# A nanobody at a strand of a Butyricimonas immunoglobulin domain

A phenylalanine marked the site, its ring projecting from a largely hydrophobic strand of an immunoglobulin domain-containing protein from Butyricimonas. The binder was a nanobody. Every structure and every judgment of binding here was computed, and none was measured.

Target sequence: MKKRIVFIFALFLGLTGFGGEGRVMEQSHINFHERVSALGEVLRIVKGLPEKIMVDEGQDVRFSATVSSSDYSVKWFKNGDEIVNGDRFFLSRNGNTATLLIKKVVPEDAGEYSVQFINKEGPIVSKTSLFVVLPE

Starting nanobody: EVQLVESGGGLVQPGGSLRLSCAASGRNIYSYSLGWFRQAPGQEREFVALIKWSGGDTDYSDSAKGRFTISRDNAKNTVYLQMNSLKPEDTGVYFCAAFAGNGHVIGYWGQGTQVTVSS

Structure prediction before any mutation:
Amino acid sequence: MKKRIVFIFALFLGLTGFGGEGRVMEQSHINFHERVSALGEVLRIVKGLPEKIMVDEGQDVRFSATVSSSDYSVKWFKNGDEIVNGDRFFLSRNGNTATLLIKKVVPEDAGEYSVQFINKEGPIVSKTSLFVVLPE
Amino acid sequence: EVQLVESGGGLVQPGGSLRLSCAASGRNIYSYSLGWFRQAPGQEREFVALIKWSGGDTDYSDSAKGRFTISRDNAKNTVYLQMNSLKPEDTGVYFCAAFAGNGHVIGYWGQGTQVTVSS
Repeated sequence: MKKRIVFIFALFLGLTGFGGEGRVMEQSHINFHERVSALGEVLRIVKGLPEKIMVDEGQDVRFSATVSSSDYSVKWFKNGDEIVNGDRFFLSRNGNTATLLIKKVVPEDAGEYSVQFINKEGPIVSKTSLFVVLPE
Repeated sequence: EVQLVESGGGLVQPGGSLRLSCAASGRNIYSYSLGWFRQAPGQEREFVALIKWSGGDTDYSDSAKGRFTISRDNAKNTVYLQMNSLKPEDTGVYFCAAFAGNGHVIGYWGQGTQVTVSS
């Protein structure tokens, strides 16, 4: 769905004298920037999850994904079920980067993982598959 | 106890083809999907392809789609990886793997076979 950008010439206050075309263009350019910023840009994945990742049983695994803005909420999912903080699952974020750490991986942790970043413009998702390697 | 033996690696020019084989033996081998990972020097092993023993469903990495084909010969308990349009970035050691559980648990590995794509 295309995001609507509404220019409101009401932000064009305090114009003086004549020079309207040039000032209108300058003001419209500034207002366009402000309106785009105020509506928020659609988030972009700057660094996504790897397509597949592999970890030995008993080791830790860290999933990190980075988006183009720090103005988001984030949810993590395993096989479609939302992950919450727990004894072995730790969710954190630092600026534009969200991280899921799984401590002491067990075979039951294997599966499909995703991170959903959400802002006013809607969600964006990055996905990965976690493979767990049993000891020989 | 599953044993996996790879063969068919070698040196090939860019644009060439190779066919890898993975012969499986041992108890309950039909409980596993078989597939391939590869590892370039200094890199982690990465998934290439798998085929379920039952039903024949396949999965491919993005880099393998359209160029590689995984298939099986049930009479020989062997899985093949036909690699076409090979590129230098396909260079690495190719490992056969046995997948259990929901298809994301790896229980057994082969010893690997070297594939080198270079002019």

Numbering runs sequentially along each chain and follows no antibody scheme. The phenylalanine was the target's F131. The binder's CDR3 lay along its strand, making backbone hydrogen bonds from H104 and I106 to the target's V132 and L134. Binder framework residues F37, R45 and W109 covered the target's M54, and D59 in CDR2 formed a salt bridge with the target's K52.

Each variant was built on the incumbent, the best design up to that point, and compared with it. The starting nanobody was the first incumbent.

## CDR3 along the target strand

Introducing G103R/G107L was predicted to weaken binding greatly. The binder's G103 had only grazed the target's F131, and G107 the target's L134. The variant could not be placed reliably on the target, so its contacts were unknown. Glycine permits backbone angles that other residues resist, and either replacement could have strained the loop.

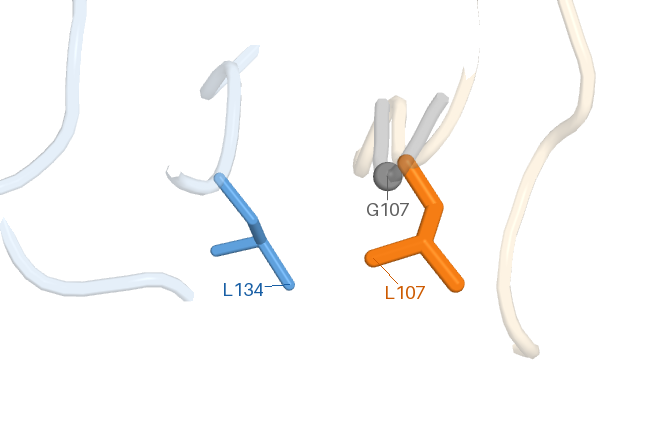
G107L beside the target's L134, with the old residue in gray, the new side chain in orange and target residues in blue. The close-ups each come from a single predicted structure, whose polar contacts are dashed; a bond that most other predictions lack is treated as absent in the text.

Given D59S/H104Y/I106R, the binder was expected to bind far worse. Serine could not keep the salt bridge to the target's K52, tyrosine enlarged a side chain lying against the target's G111 and F131, and arginine brought charge to the nonpolar spot between F131 and V133. No dependable complex emerged to separate these possible costs.

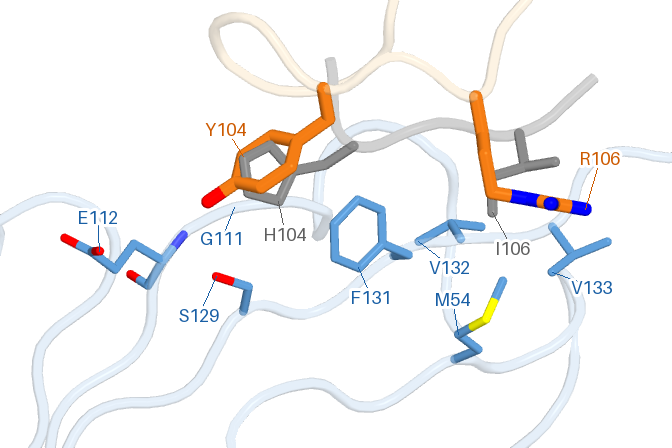
H104Y and I106R among the target's G111, E112, F131 and V133.

For D59N/F99D/I106L, the computed verdict was a large loss. The binder's F99 and I106 had both rested against the target's F131. Aspartate offered that ring a charge in place of a hydrophobic partner, leucine shifted the branching at 106, and asparagine neutralized position 59. Any of these might explain why the binding mode became uncertain.

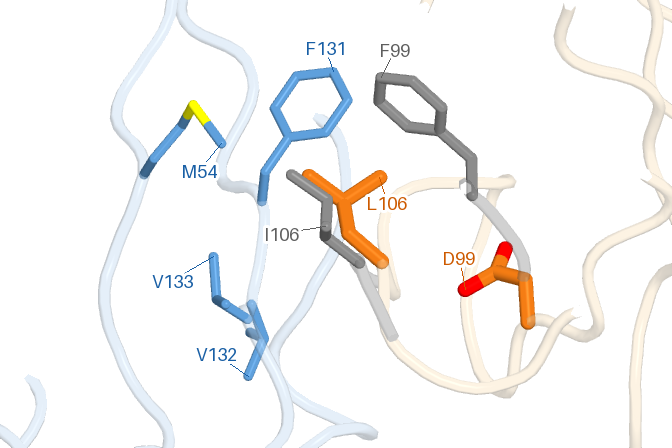
I106L and F99D near the target's M54, F131 and V133.

The predicted effect of V105W on affinity was strongly detrimental. The binder's V105 had nestled against the target's P107 and L134, between the residues that paired with the target backbone. As a lone edit, this one could be blamed directly. No trustworthy model showed where the indole went, but it was probably too large for the space, and it lacked valine's strong preference for an extended backbone.

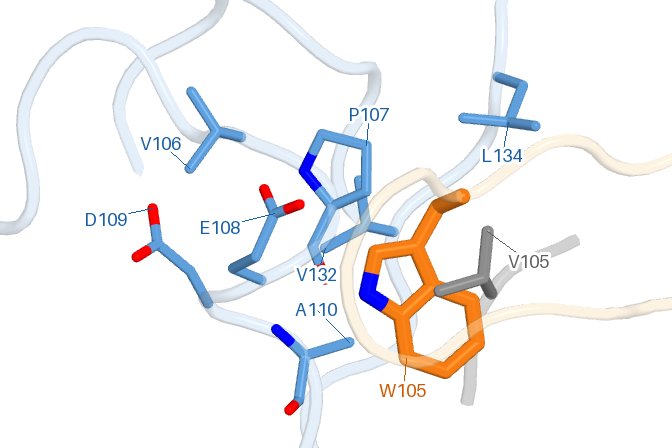
V105W near the target's P107, A110 and L134, with the variant overlaid on the earlier pose.

With N102Y, the modelled binder appeared to hold the target less tightly. The binder's N102 had hydrogen-bonded to the backbone of the target's A110. The variant's position was unresolved, though a bulky ring may have been hard to accommodate so close to the target's main chain.

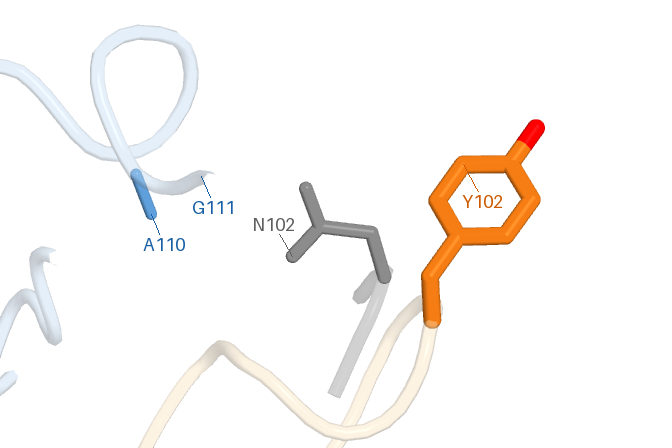
N102Y beside the target's A110 and G111, with the variant overlaid on the earlier pose.

H104I/V105Y/I106Y made a much looser binder than the incumbent in the prediction. These edits replaced the whole segment that ran along the target's V132 to L134, putting aromatic rings where compact aliphatic groups had been. No clear docking arrangement was found. Crowding at 105 would agree with the V105W result, although the other edits could have contributed.

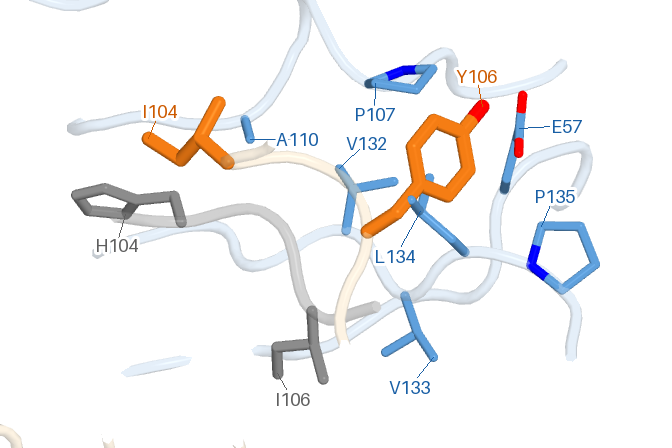
H104I and I106Y near the target's A110, V133 and L134, with the variant overlaid on the earlier pose.

When F99V/H104S/V105D was introduced, predicted binding fell sharply. The binder's F99 and H104 had both touched the target's F131, and their replacements were smaller. Aspartate at 105 offered a charge to the target's nonpolar P107 and L134. The complex was too uncertain to inspect, but lost hydrophobic contact and the cost of stripping water from a carboxylate were plausible causes.

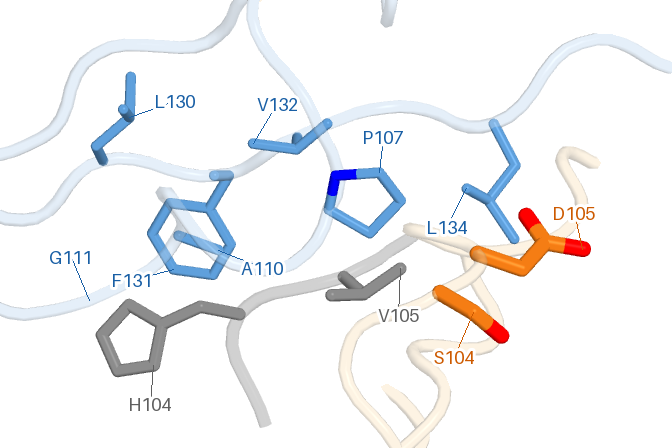
H104S and V105D near the target's P107, F131 and L134, with the variant overlaid on the earlier pose.

## The CDR2 salt bridge and the hydrophobic patch

A binder given D59F/I106K was likely, by computation, to bind far worse. Phenylalanine removed the negative partner of the target's K52, while lysine replaced the isoleucine that had covered the target's F131 and V133. Each new side chain seemed chemically mismatched to its surroundings, and the variant found no well-defined seat.

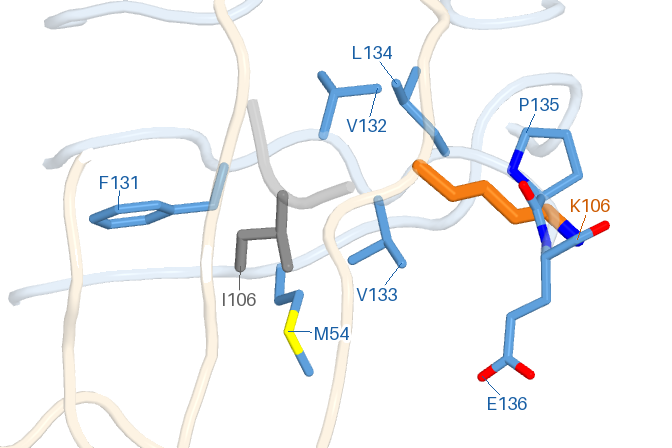
I106K near the target's M54, F131 and V133, with the variant overlaid on the earlier pose.

F99W/G107D was judged a large loss in the modelling. Tryptophan enlarged the binder's ring next to the target's F131, and aspartate put a charge where glycine had skimmed the target's L134. Crowding and poorly solvated charge were both possibilities, with no credible structure to decide between them.

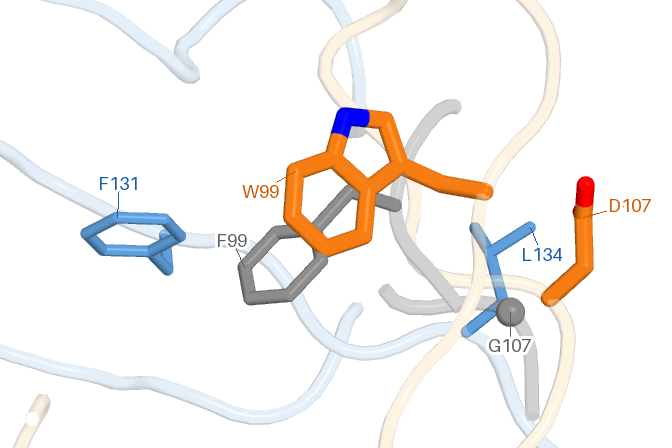
F99W and G107D beside the target's F131 and L134, with the variant overlaid on the earlier pose.

The expected effect of D59E/F99Y/N102Y on affinity was severely detrimental. Glutamate kept the charge facing the target's K52 but lengthened its reach, and tyrosine at 99 added a hydroxyl near the target's F131. The variant could not be positioned with any assurance. It fared worse than N102Y alone, suggesting that one or both of these conservative edits carried a further cost.

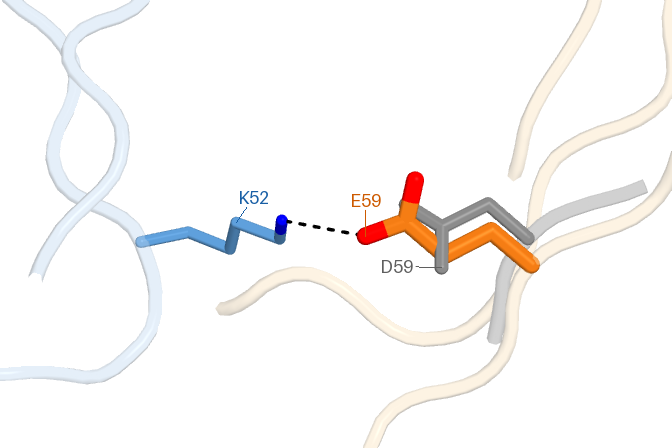
D59E beside the target's K52.

With D59N/I106W, the binder appeared in the computation to bind much less tightly. Asparagine again gave up the ion pair with the target's K52. Tryptophan was hydrophobic, like I106, but may have been too broad to lie against the target's F131 and V133 while the backbones stayed paired. The uncertain model left that untested.

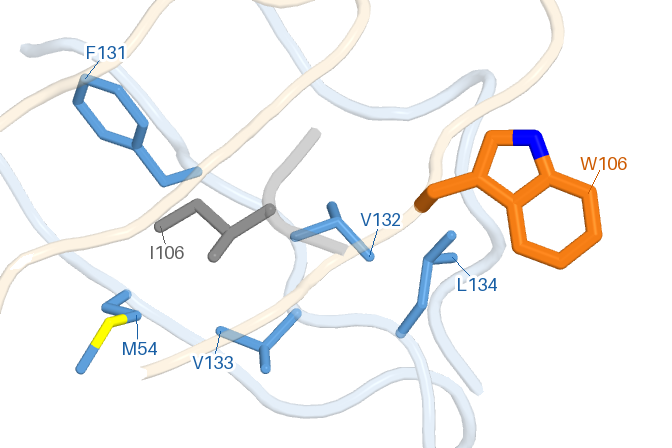
I106W near the target's M54, F131 and V133, with the variant overlaid on the earlier pose.

## The surface around the target's G111

D59E/H104A likely made the binder looser than the incumbent, according to the prediction. The binder's H104 had spread across the target's A110, G111, E112, L130 and F131 and hydrogen-bonded to E112. Alanine could cover little of that surface, and the longer acid at 59 may have met K52 less well. No firm placement was obtained.

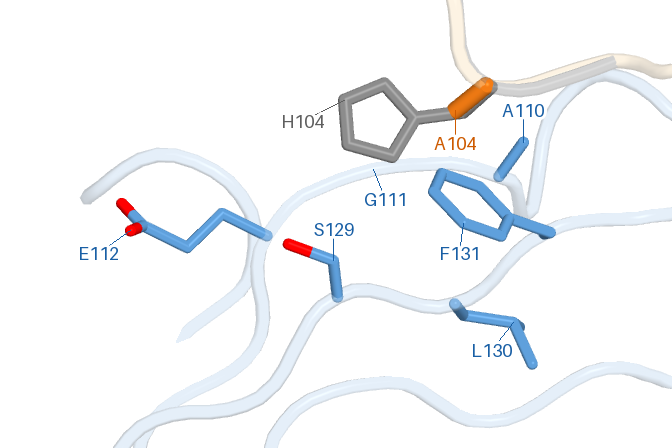
H104A facing the target's A110, G111, E112 and F131.

Introducing H104R alone was predicted to weaken binding. Arginine could in principle have paired with the target's E112, but no convincing complex supported that. A long, charged side chain may have been a poor cover for the flat, mostly nonpolar surface at the target's G111 and F131.

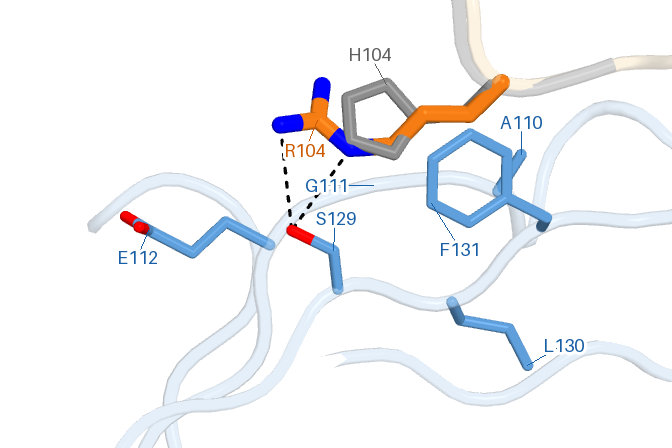
H104R near the target's G111, E112 and F131.

Given N102G/H104L, the binder was expected to bind better. L104 lay against the target's A110, G111 and F131 and kept the backbone hydrogen bonding to V132, while G102 made no lasting contact. The side-chain hydrogen bonds to the target's A110 and E112 were both gone, so neither was essential in this setting. Leucine may have suited the nonpolar surface, and glycine may have eased the turn, but neither edit was tested alone. This variant became the incumbent.

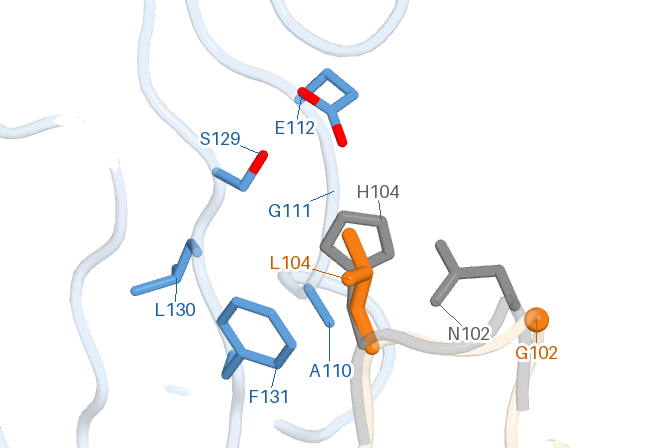
H104L and N102G near the target's A110, G111, E112 and F131.

## CDR1 and the residues around the target's F131 and L134

For Y30S, the computed verdict was a gain. This CDR1 position had no persistent contact with the target before or after the edit, so the contacts did not explain the result. S30 was carried forward with G102 and L104.

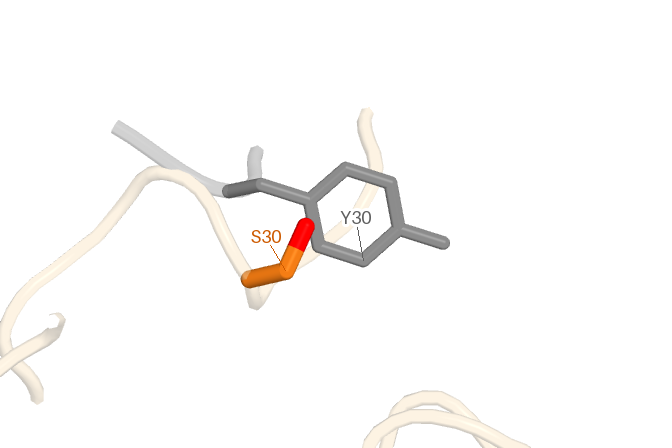
Y30S, with the old binder overlaid on the new pose and no target residue near enough to draw.

The predicted effect of L104G/V105L on affinity was strongly detrimental. In the incumbent, L104 covered the target's G111, L130 and F131. Glycine removed that cover and probably loosened the paired backbone, while leucine at 105 presented a longer side chain to the target's P107 and L134. The binding mode could no longer be established.

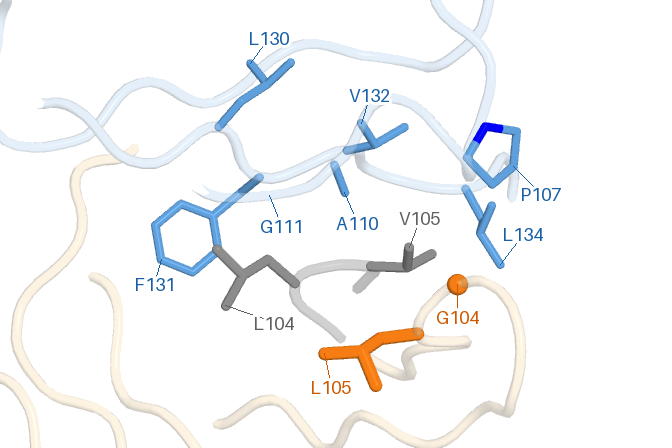
L104G and V105L near the target's P107, G111, F131 and L134, with the variant overlaid on the earlier pose.

With L50V/L104F, the modelled binder appeared to bind far less tightly. L50 in CDR2 and L104 both touched the target's F131 in the incumbent. Valine may have fallen short of the ring, and phenylalanine may have been too wide or rigid for the space over the target's G111. Both edits kept hydrophobic character, which pointed to shape as the problem, though no reliable structure confirmed it.

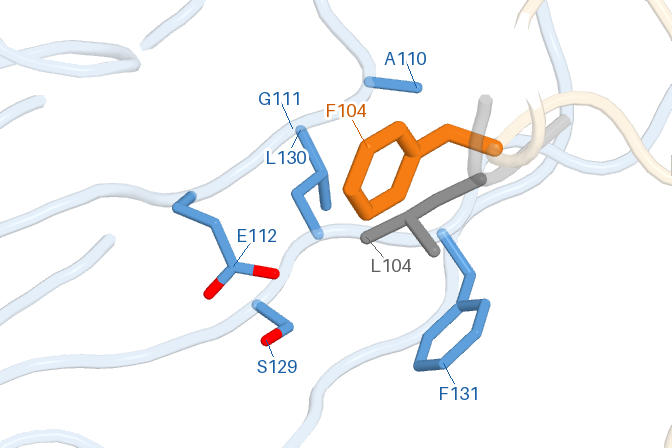
L104F near the target's G111, L130 and F131, with the variant overlaid on the earlier pose.

F99L/A100R/G107L made a tighter binder than the incumbent in the prediction. L99 kept contact with the target's F131, showing that an aromatic partner was not required there. R100 only brushed the target's P107 and L134. The binder's L107 settled against L134, which glycine had hardly reached. That added hydrophobic contact was the most visible explanation, although the three edits were not separated, and all were kept. G107L had also been part of the much weaker G103R/G107L, which cast suspicion on G103R, with the caveat that the surrounding loop had since changed.

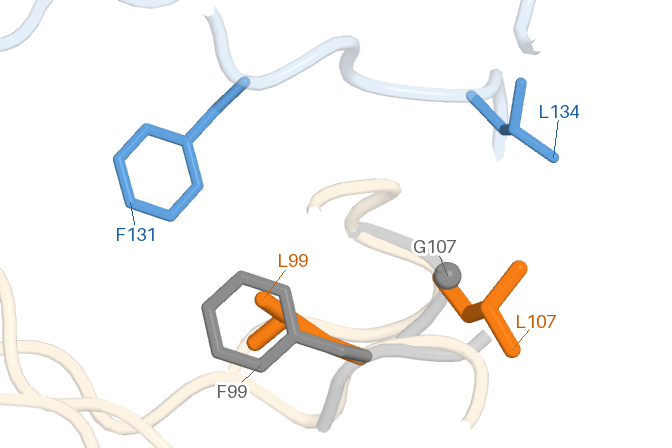
G107L and F99L beside the target's L134 and F131.

## What the target wanted

The best design overall carried Y30S/F99L/A100R/N102G/H104L/G107L. It was predicted to bind far better than the starting nanobody, with a confidently modelled interface.

Final nanobody: EVQLVESGGGLVQPGGSLRLSCAASGRNISSYSLGWFRQAPGQEREFVALIKWSGGDTDYSDSAKGRFTISRDNAKNTVYLQMNSLKPEDTGVYFCAALRGGGLVILYWGQGTQVTVSS

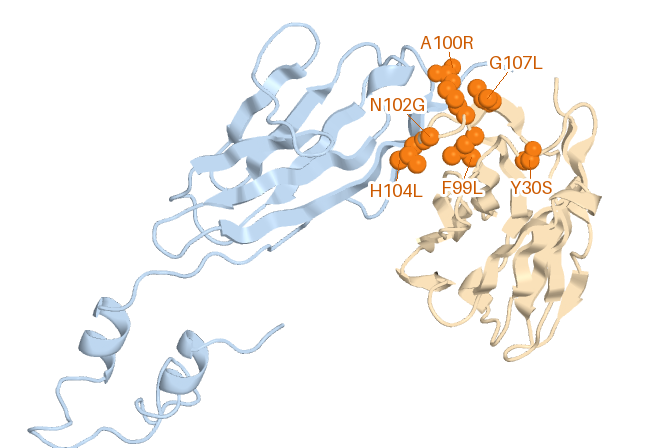
The final complex, with the target in pale blue, the binder in pale orange and side chains that differ from the start as orange spheres.

The predictions favored a CDR3 that paired its backbone with the target's V132 and L134 and offered medium-sized aliphatic side chains to the surrounding surface. In the best design, L99 met the target's F131, L104 covered G111, L130 and F131, V105 fitted against P107 and L134, I106 spanned F131 and V133, and L107 added contact with L134. The binder's F37, R45, F47 and W109, never edited, completed the interface over the target's K52, M54, F131 and V133.

The predictions also favored keeping D59 opposite the target's K52, together with I106 and V105. Every variant that changed one of them fared worse, though only V105 was changed alone. Glycines at 102 and 103 and serine at 30 belonged to the preferred design, for less certain reasons.

The clearest things to avoid were tryptophan at 105, tyrosine at 102 and arginine at 104, each predicted to weaken binding by itself. Combined edits also argued against charge at 99 or 105 to 107, large rings at 104 to 106, and very small residues at 104. In these models, hydrophobic side chains served the site only when their size and shape seemed to let the two backbones stay together.